Side-chain substitutions in a helical minibinder against a DUF5666 domain

A surface that mixes exposed rings with amides and charges poses a double problem: a binder must cover the nonpolar groups while replacing the hydrogen bonds that their polar neighbours make with water. The site considered here, on a DUF5666 domain-containing protein from Pseudomonadota, is such a surface, and the binder is a helical protein of 82 residues.

Target sequence: MQMPQLIRHCLAGLLLMAAGLSAAFAHHGWRWTDDGRFELTARVEKASLGNPHGVLTMDADGSKWVVEVGQPWRNEQAGLTDSMLAKGATLTVVGKRSANAKEQRMKAERIIIDGKNFDLYPERLPDGKK

Starting binder: MQELYLKVYDLVNKVTDIRDKYLLGNFLDVIHSASEFGPAPDFELIKEKVEEVLKKAGASEEQVREFMEFIEQQKKEVLAAQ

In silico complex, binder last:
Amino acid sequence: MQMPQLIRHCLAGLLLMAAGLSAAFAHHGWRWTDDGRFELTARVEKASLGNPHGVLTMDADGSKWVVEVGQPWRNEQAGLTDSMLAKGATLTVVGKRSANAKEQRMKAERIIIDGKNFDLYPERLPDGKK
Amino acid sequence: MQELYLKVYDLVNKVTDIRDKYLLGNFLDVIHSASEFGPAPDFELIKEKVEEVLKKAGASEEQVREFMEFIEQQKKEVLAAQ
């Protein structure tokens, strides 16, 4: 009588893994991110700036990260220029990481360069400049 | 939905009130999410807030009406695709 129980546990495990993988493909808005604020210091490998928002590929000590930044108008409003985000730049990114712990992806609320804050989503930050 | 995104983005560039810019910017995130795999956005809320922003910015009654009609057209296209 033990075989049906074991099969059920295996099927449940497969369903949970499949659901987790499906959630990893949905990067719309902020819903895919974890509630906690996350901080990453990394070097820009590649920047693709534009609509619907910019995307940086970054290297943090050999670990690859995908960092979503704001629409171009948000970068401009913050005073963050394209050259500041160019390959080789070292940034500290404050924002929300993927709720999927295996996915190295985050959405930036603030970029910090040489101690200066560039707030892309000041409305989301307790101390954001508006 | 891509057309709506671009029209709202154009409005972001034209408004001068920083709070209106960030409000519209948040709609850009919602519109983009809906255009891929997300649920349809709240078109009535978008219409309400865009109308307020347009009137505050001094848009004519005709400009407001045309924008509202455009949003309504986008809503109809989304519903027809369901």

All structures and binding outcomes here are computational estimates, and none has been measured.

In the starting model, the binder's first helix presents Tyr5, Tyr9 and Val12 to a region comprising target Asn51, Pro52 and Gln71 to Trp73. Its second helix runs from target Gln77 and Trp73, past Arg74 and Glu123, to His28. Each variant is compared with the parent, the best-ranked design at that point.

1. K56R leaves predicted binding about the same. Neither lysine nor arginine at this third-helix position keeps a steady contact with the target, and the positive charge is conserved. The parent is retained.

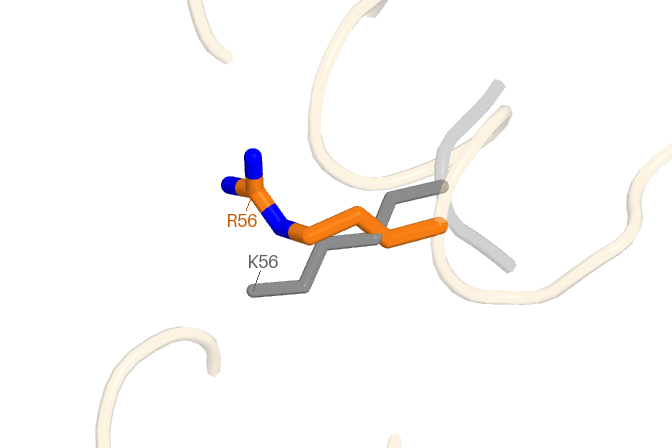
K56R is shown with the old side chain gray and the new one orange; target residues, blue in close-ups, are too distant to be drawn here. These views use one predicted model apiece and draw its polar contacts as dashes; only those that persist from model to model count as bonds in the text.

2. Y22E is predicted to bind more weakly. Binder Tyr22, on the second helix, lies against target Trp73, Arg74, Gln77, Pro122 and Glu123, whereas the variant cannot be placed reliably. Glutamate probably suffers from lacking a broad ring, and may be repelled by target Glu123.

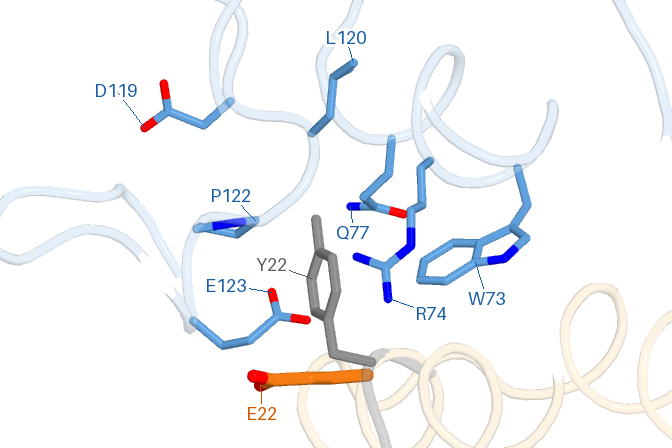
Y22E is overlaid on the parent's pose, near target Trp73, Arg74, Pro122 and Glu123.

3. Y5M+Y9R+N13L comes out behind in the prediction. In the parent, binder Tyr5 rests on target Asn51 and Pro52 and hydrogen-bonds to them, binder Tyr9 spans target Asn51 and Gln71 to Trp73, and binder Asn13 only grazes that tryptophan. The variant's placement is uncertain. Loss of the tyrosines is a plausible cause, but the individual effects cannot be separated.

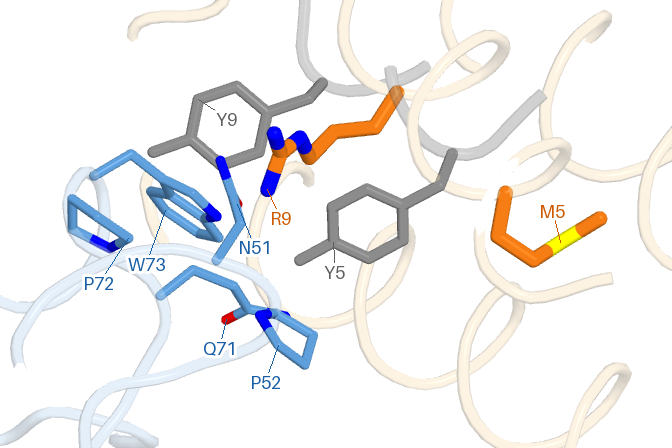
Y5M and Y9R are overlaid on the parent's pose, beside target Asn51, Pro52 and Trp73.

4. With L28Q, predicted binding weakens. Binder Leu28, on the second helix, leans against target Gln71. Although a glutamine could in principle pair with that amide, no dependable complex emerges, suggesting that the position prefers a nonpolar surface.

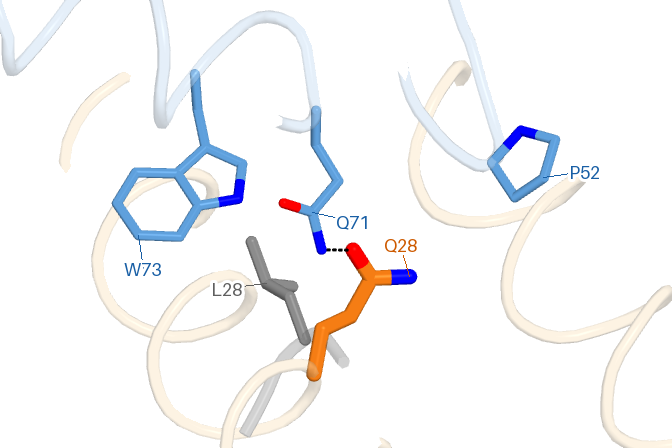
L28Q is shown with target Pro52, Gln71 and Trp73.

5. L28T also falls behind the parent in the prediction. Its contacts cannot be assigned with confidence, but threonine is shorter and more polar than leucine and may fail to cover target Gln71 as the parent does.

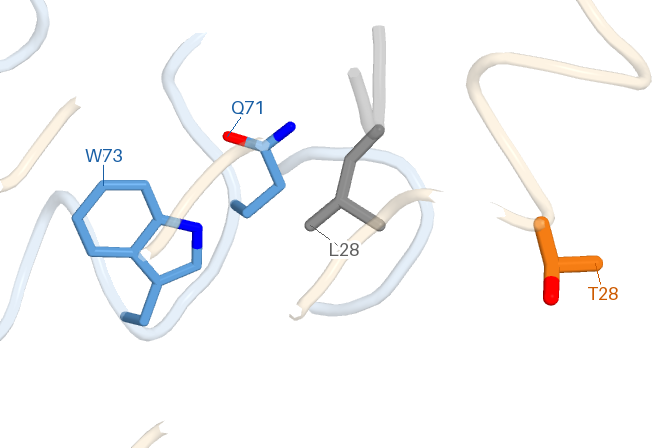
L28T is superimposed on the parent's pose, next to target Gln71 and Trp73.

6. D29M is expected to bind more weakly. Binder Asp29, on the second helix, accepts a hydrogen bond from target Gln71. Methionine is a poor acceptor, which may explain the decline, although the variant's own arrangement is unresolved.

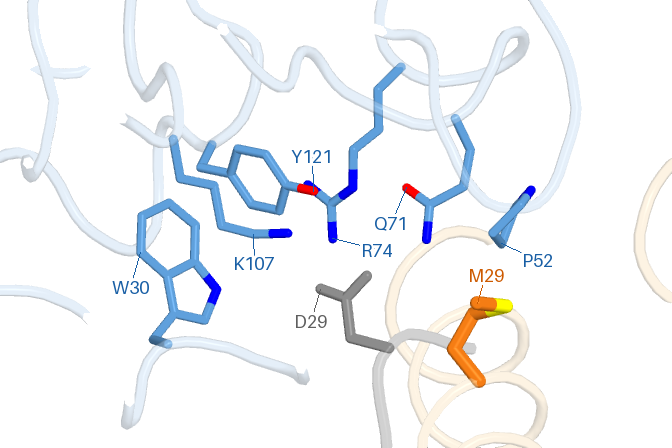
D29M is overlaid on the parent's pose, among target Gln71, Arg74, Lys107 and Tyr121.

7. For Y22K, the prediction is weaker binding. The tyrosine's seat between target Trp73 and Pro122 gives way to a poorly defined complex. Since both glutamate and lysine do worse here, the missing ring is a likelier explanation than the sign of the charge.

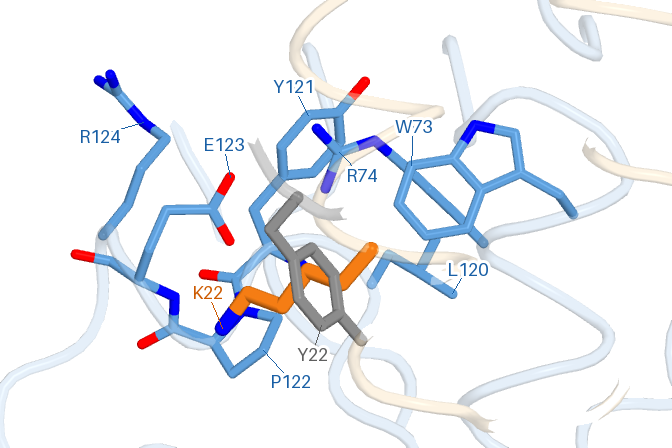
Y22K is superimposed on the parent's pose, near target Trp73, Arg74, Pro122 and Glu123.

8. V12F comes out behind in the prediction. Binder Val12, on the first helix, touches target Trp73. Phenylalanine might seem a natural partner for the indole, yet the variant finds no convincing placement, perhaps because there is too little room for another ring.

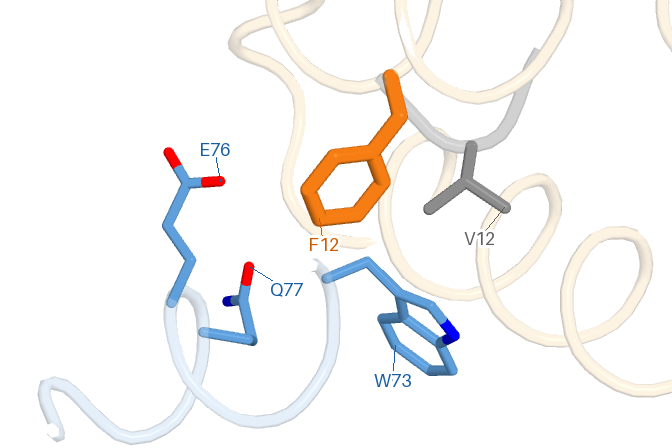
V12F is shown beside target Trp73, Glu76 and Gln77.

9. Y9L+Y22M+S33L is predicted to bind more weakly, so the starting design remains the parent. The substitutions remove the binder tyrosines that meet target Trp73 and enlarge the serine that adjoins target His28. The resulting geometry is unreliable. Hydrophobicity alone seems insufficient, though no single substitution can be blamed.

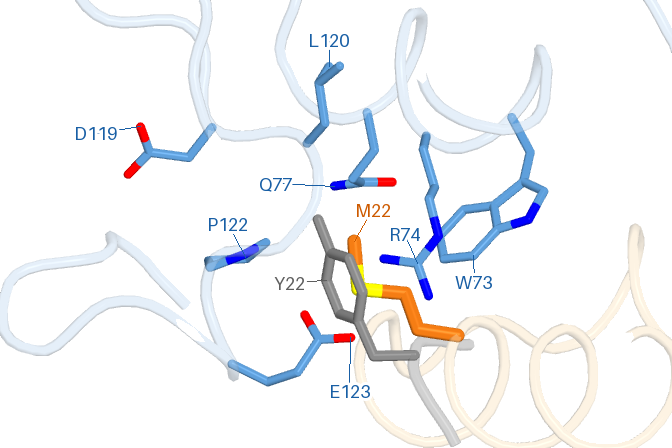
Y22M is overlaid on the parent's pose, with target Trp73, Arg74, Gln77 and Pro122.

10. H32D is predicted to bind more tightly and becomes the parent. Binder His32, on the second helix, lies against target Pro52, whereas Asp32 uses its own backbone to hydrogen-bond to target His28. Binder Tyr22 meanwhile loses contact with target Glu123. Because the new bond does not involve the carboxylate, the gain may reflect a local adjustment more than a preference for negative charge.

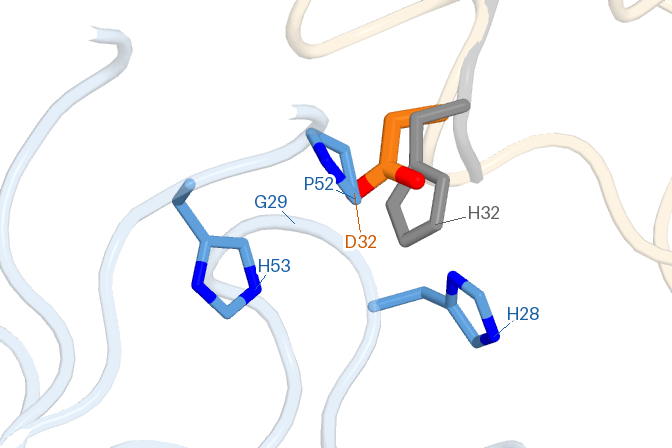
H32D is shown near target His28, Pro52 and His53, with the previous binder laid onto the new pose.

11. D32H+F37A+K56R comes out ahead in the prediction, and all three substitutions are carried forward. Binder His32 returns to target Pro52, binder Ala37 gives up the phenylalanine's contact with target Leu21, and binder Arg56 has no lasting target partner. The binder shifts, bringing its Tyr22 against target Arg74 and Glu123 and its Asn26 into a hydrogen bond with that arginine. As D32H is a reversion and K56R alone is neutral, F37A may be what permits better seating, but it is not tested separately.

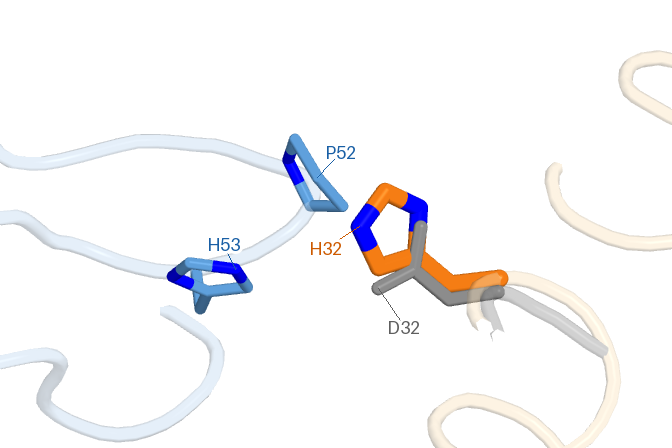
D32H is shown beside target Pro52 and His53, with the previous binder laid onto the new pose.

12. P39V tightens predicted binding and is kept. Binder Pro39, in the loop after the second helix, touches target Arg31, while the valine makes no persistent contact and the binder changes position. The contacts do not explain the gain; release of proline's backbone constraint is one possibility.

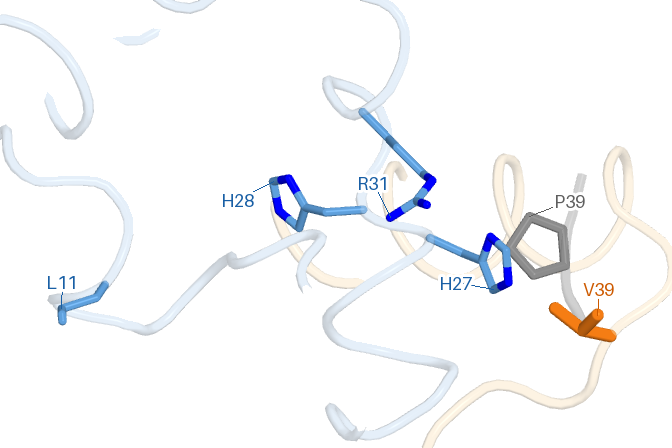
P39V is shown with target Leu11, His27, His28 and Arg31.

13. H32F is predicted to bind far more weakly. The histidine rests on target Pro52, but the variant has no trustworthy placement. With both histidine and aspartate accommodated here, a larger, wholly nonpolar ring probably suits the surroundings of target His53 poorly.

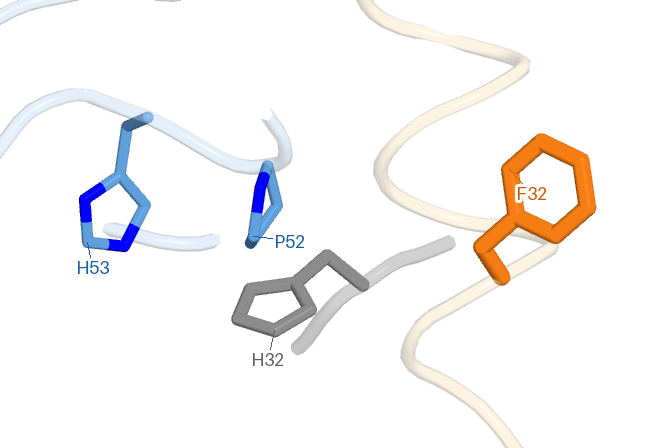
H32F is overlaid on the parent's pose, beside target Pro52 and His53.

14. K21T falls far behind in the prediction. Binder Lys21, on the second helix, lies along target Trp73, where its long methylene chain can cover the indole. The variant complex is ill defined, and threonine is probably too short to do the same.

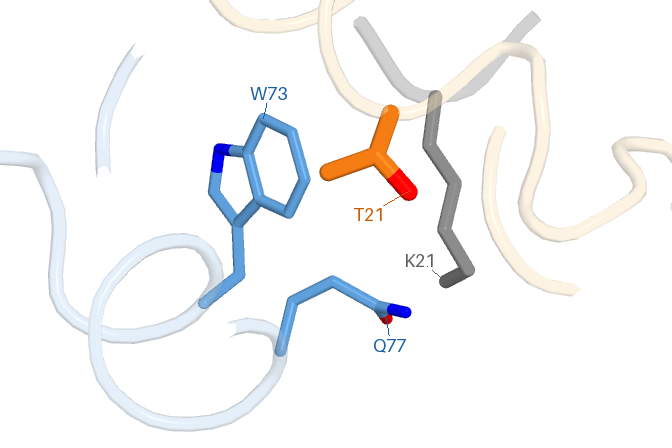
K21T is superimposed on the parent's pose, near target Trp73 and Gln77.

15. For Y5V+N26Y+S33D, much weaker binding is predicted. Binder Val5 abandons target Asn51 and Pro52, and binder Tyr26 merely brushes target Glu123 where the asparagine bonds to Arg74. In the shifted complex, binder Asp33 meets target Gly29 to Arg31 and bonds to the backbone there, binder Asp29 engages target Trp30, and binder Ile18 reaches target Trp73. Binder Tyr9, however, loses target Pro72 and Trp73. The new contacts apparently cannot make up for the lost ones, although the cost of each substitution is unknown.

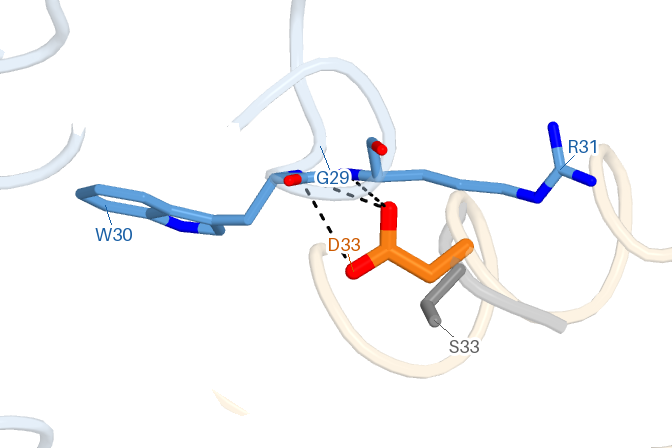
S33D is shown with target Gly29, Trp30 and Arg31, with the previous binder laid onto the new pose.

16. L28I comes out far behind in the prediction. Leucine sits against target Gln71, while its isomer yields no well-determined complex. Together with the glutamine and threonine variants, this suggests that leucine's shape matters as well as its hydrophobicity, since branching at the beta carbon alters packing and suits a helix less well.

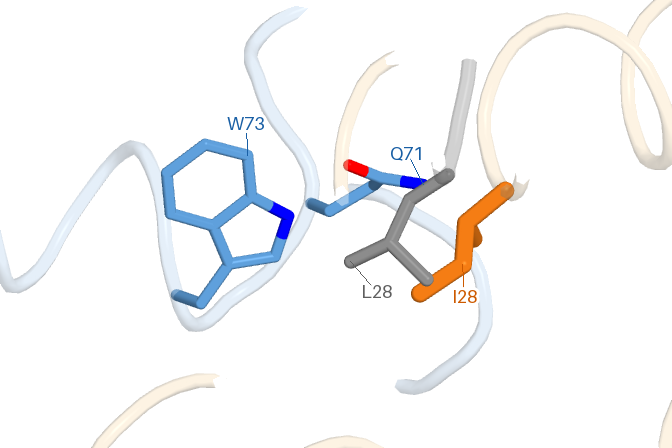
L28I is shown next to target Gln71 and Trp73.

17. Y9R is expected to bind much more weakly. Binder Tyr9 covers target Asn51, Gln71, Pro72 and Trp73 and hydrogen-bonds to the tryptophan's backbone, whereas arginine only skims target Asn51. The binder moves, and its Tyr5 also loses hold of that asparagine. The ring at position 9 thus appears to help position its neighbour on the helix.

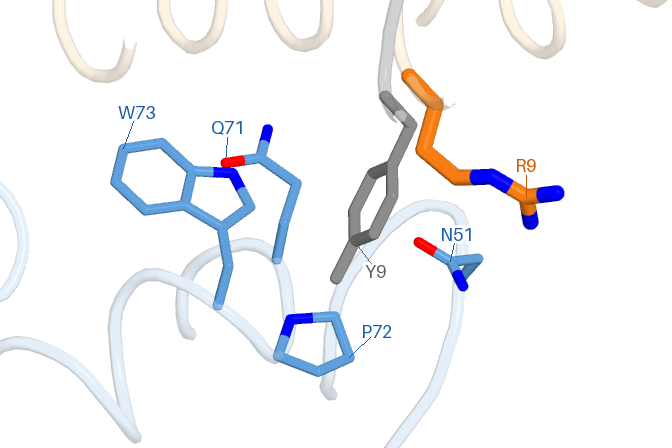
Y9R is shown among target Asn51, Gln71, Pro72 and Trp73.

18. F27I is predicted to bind far more tightly and becomes the parent. Binder Phe27, on the second helix, has no stable target contact, but Ile27 fits against target Phe25. As the complex rearranges, binder Leu45 on the third helix joins it there, and binder Ser33 meets target Gly29. The smaller side chain plausibly opens a hydrophobic recess for the target's ring.

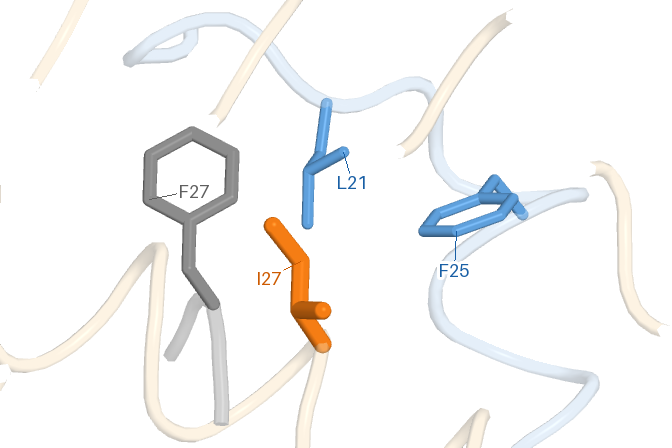
F27I is shown beside target Leu21 and Phe25.

19. With N26M, predicted binding is far weaker, and the parent stands. Binder Asn26 touches target Leu21 and hydrogen-bonds to Glu123. Methionine keeps the former contact and reaches target Phe25 and Ala26, but forfeits the bond. Binder Tyr22 gains target Arg74, while binder Val30 loses target Phe25. The missing bond and disturbed packing around that ring may both contribute.

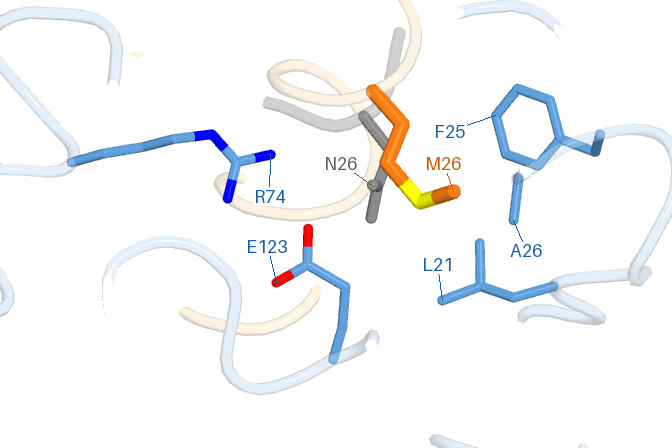
N26M is shown with target Leu21, Phe25, Ala26, Arg74 and Glu123.

The best design overall is variant 18, which differs from the start by F27I+F37A+P39V+K56R. It comes out far ahead of the start in the prediction, and its interface is modelled with confidence.

Final binder: MQELYLKVYDLVNKVTDIRDKYLLGNILDVIHSASEAGVAPDFELIKEKVEEVLKRAGASEEQVREFMEFIEQQKKEVLAAQ

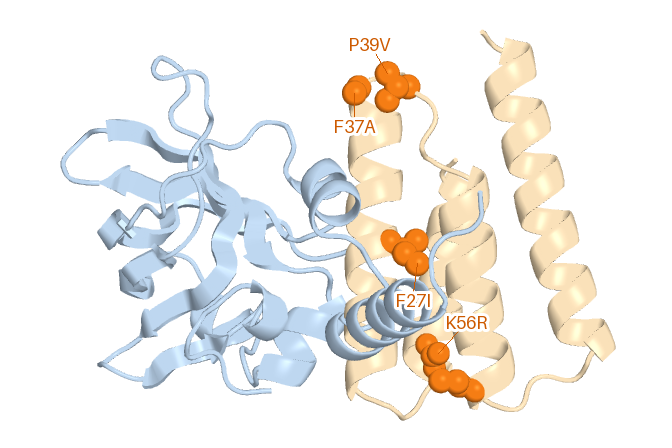
The whole final complex is shown with the target pale blue, the binder pale orange and the side chains that differ from the start as orange spheres.

The predictions favor a binder that surrounds target Trp73 with tyrosines at positions 9 and 22, a compact valine at 12 and a long lysine at 21, while its Tyr5 holds target Asn51 and Pro52. Along the second helix they favor leucine at 28 against target Gln71, among polar side chains with specific partners. In the final model, binder Asn26 bonds to target Glu123, binder His32 to target His53, and binder Ser33 to target Arg31 and the His28 backbone. Binder Asp29 bonds to target Gln71 and Tyr121 and forms a salt bridge with Lys107. An aliphatic patch of binder Ile27, Val30, Leu45 and Ile46 receives target Phe25, while binder Ala37 and Val39 accompany the favored arrangement without steady contacts of their own.

The predictions disfavor charged replacements for the tyrosines at 9 and 22, phenylalanine at 12, 27 or 32, beta-branched residues at 21 or 28, glutamine at 28, and methionine in place of the hydrogen-bonding groups at 26 and 29.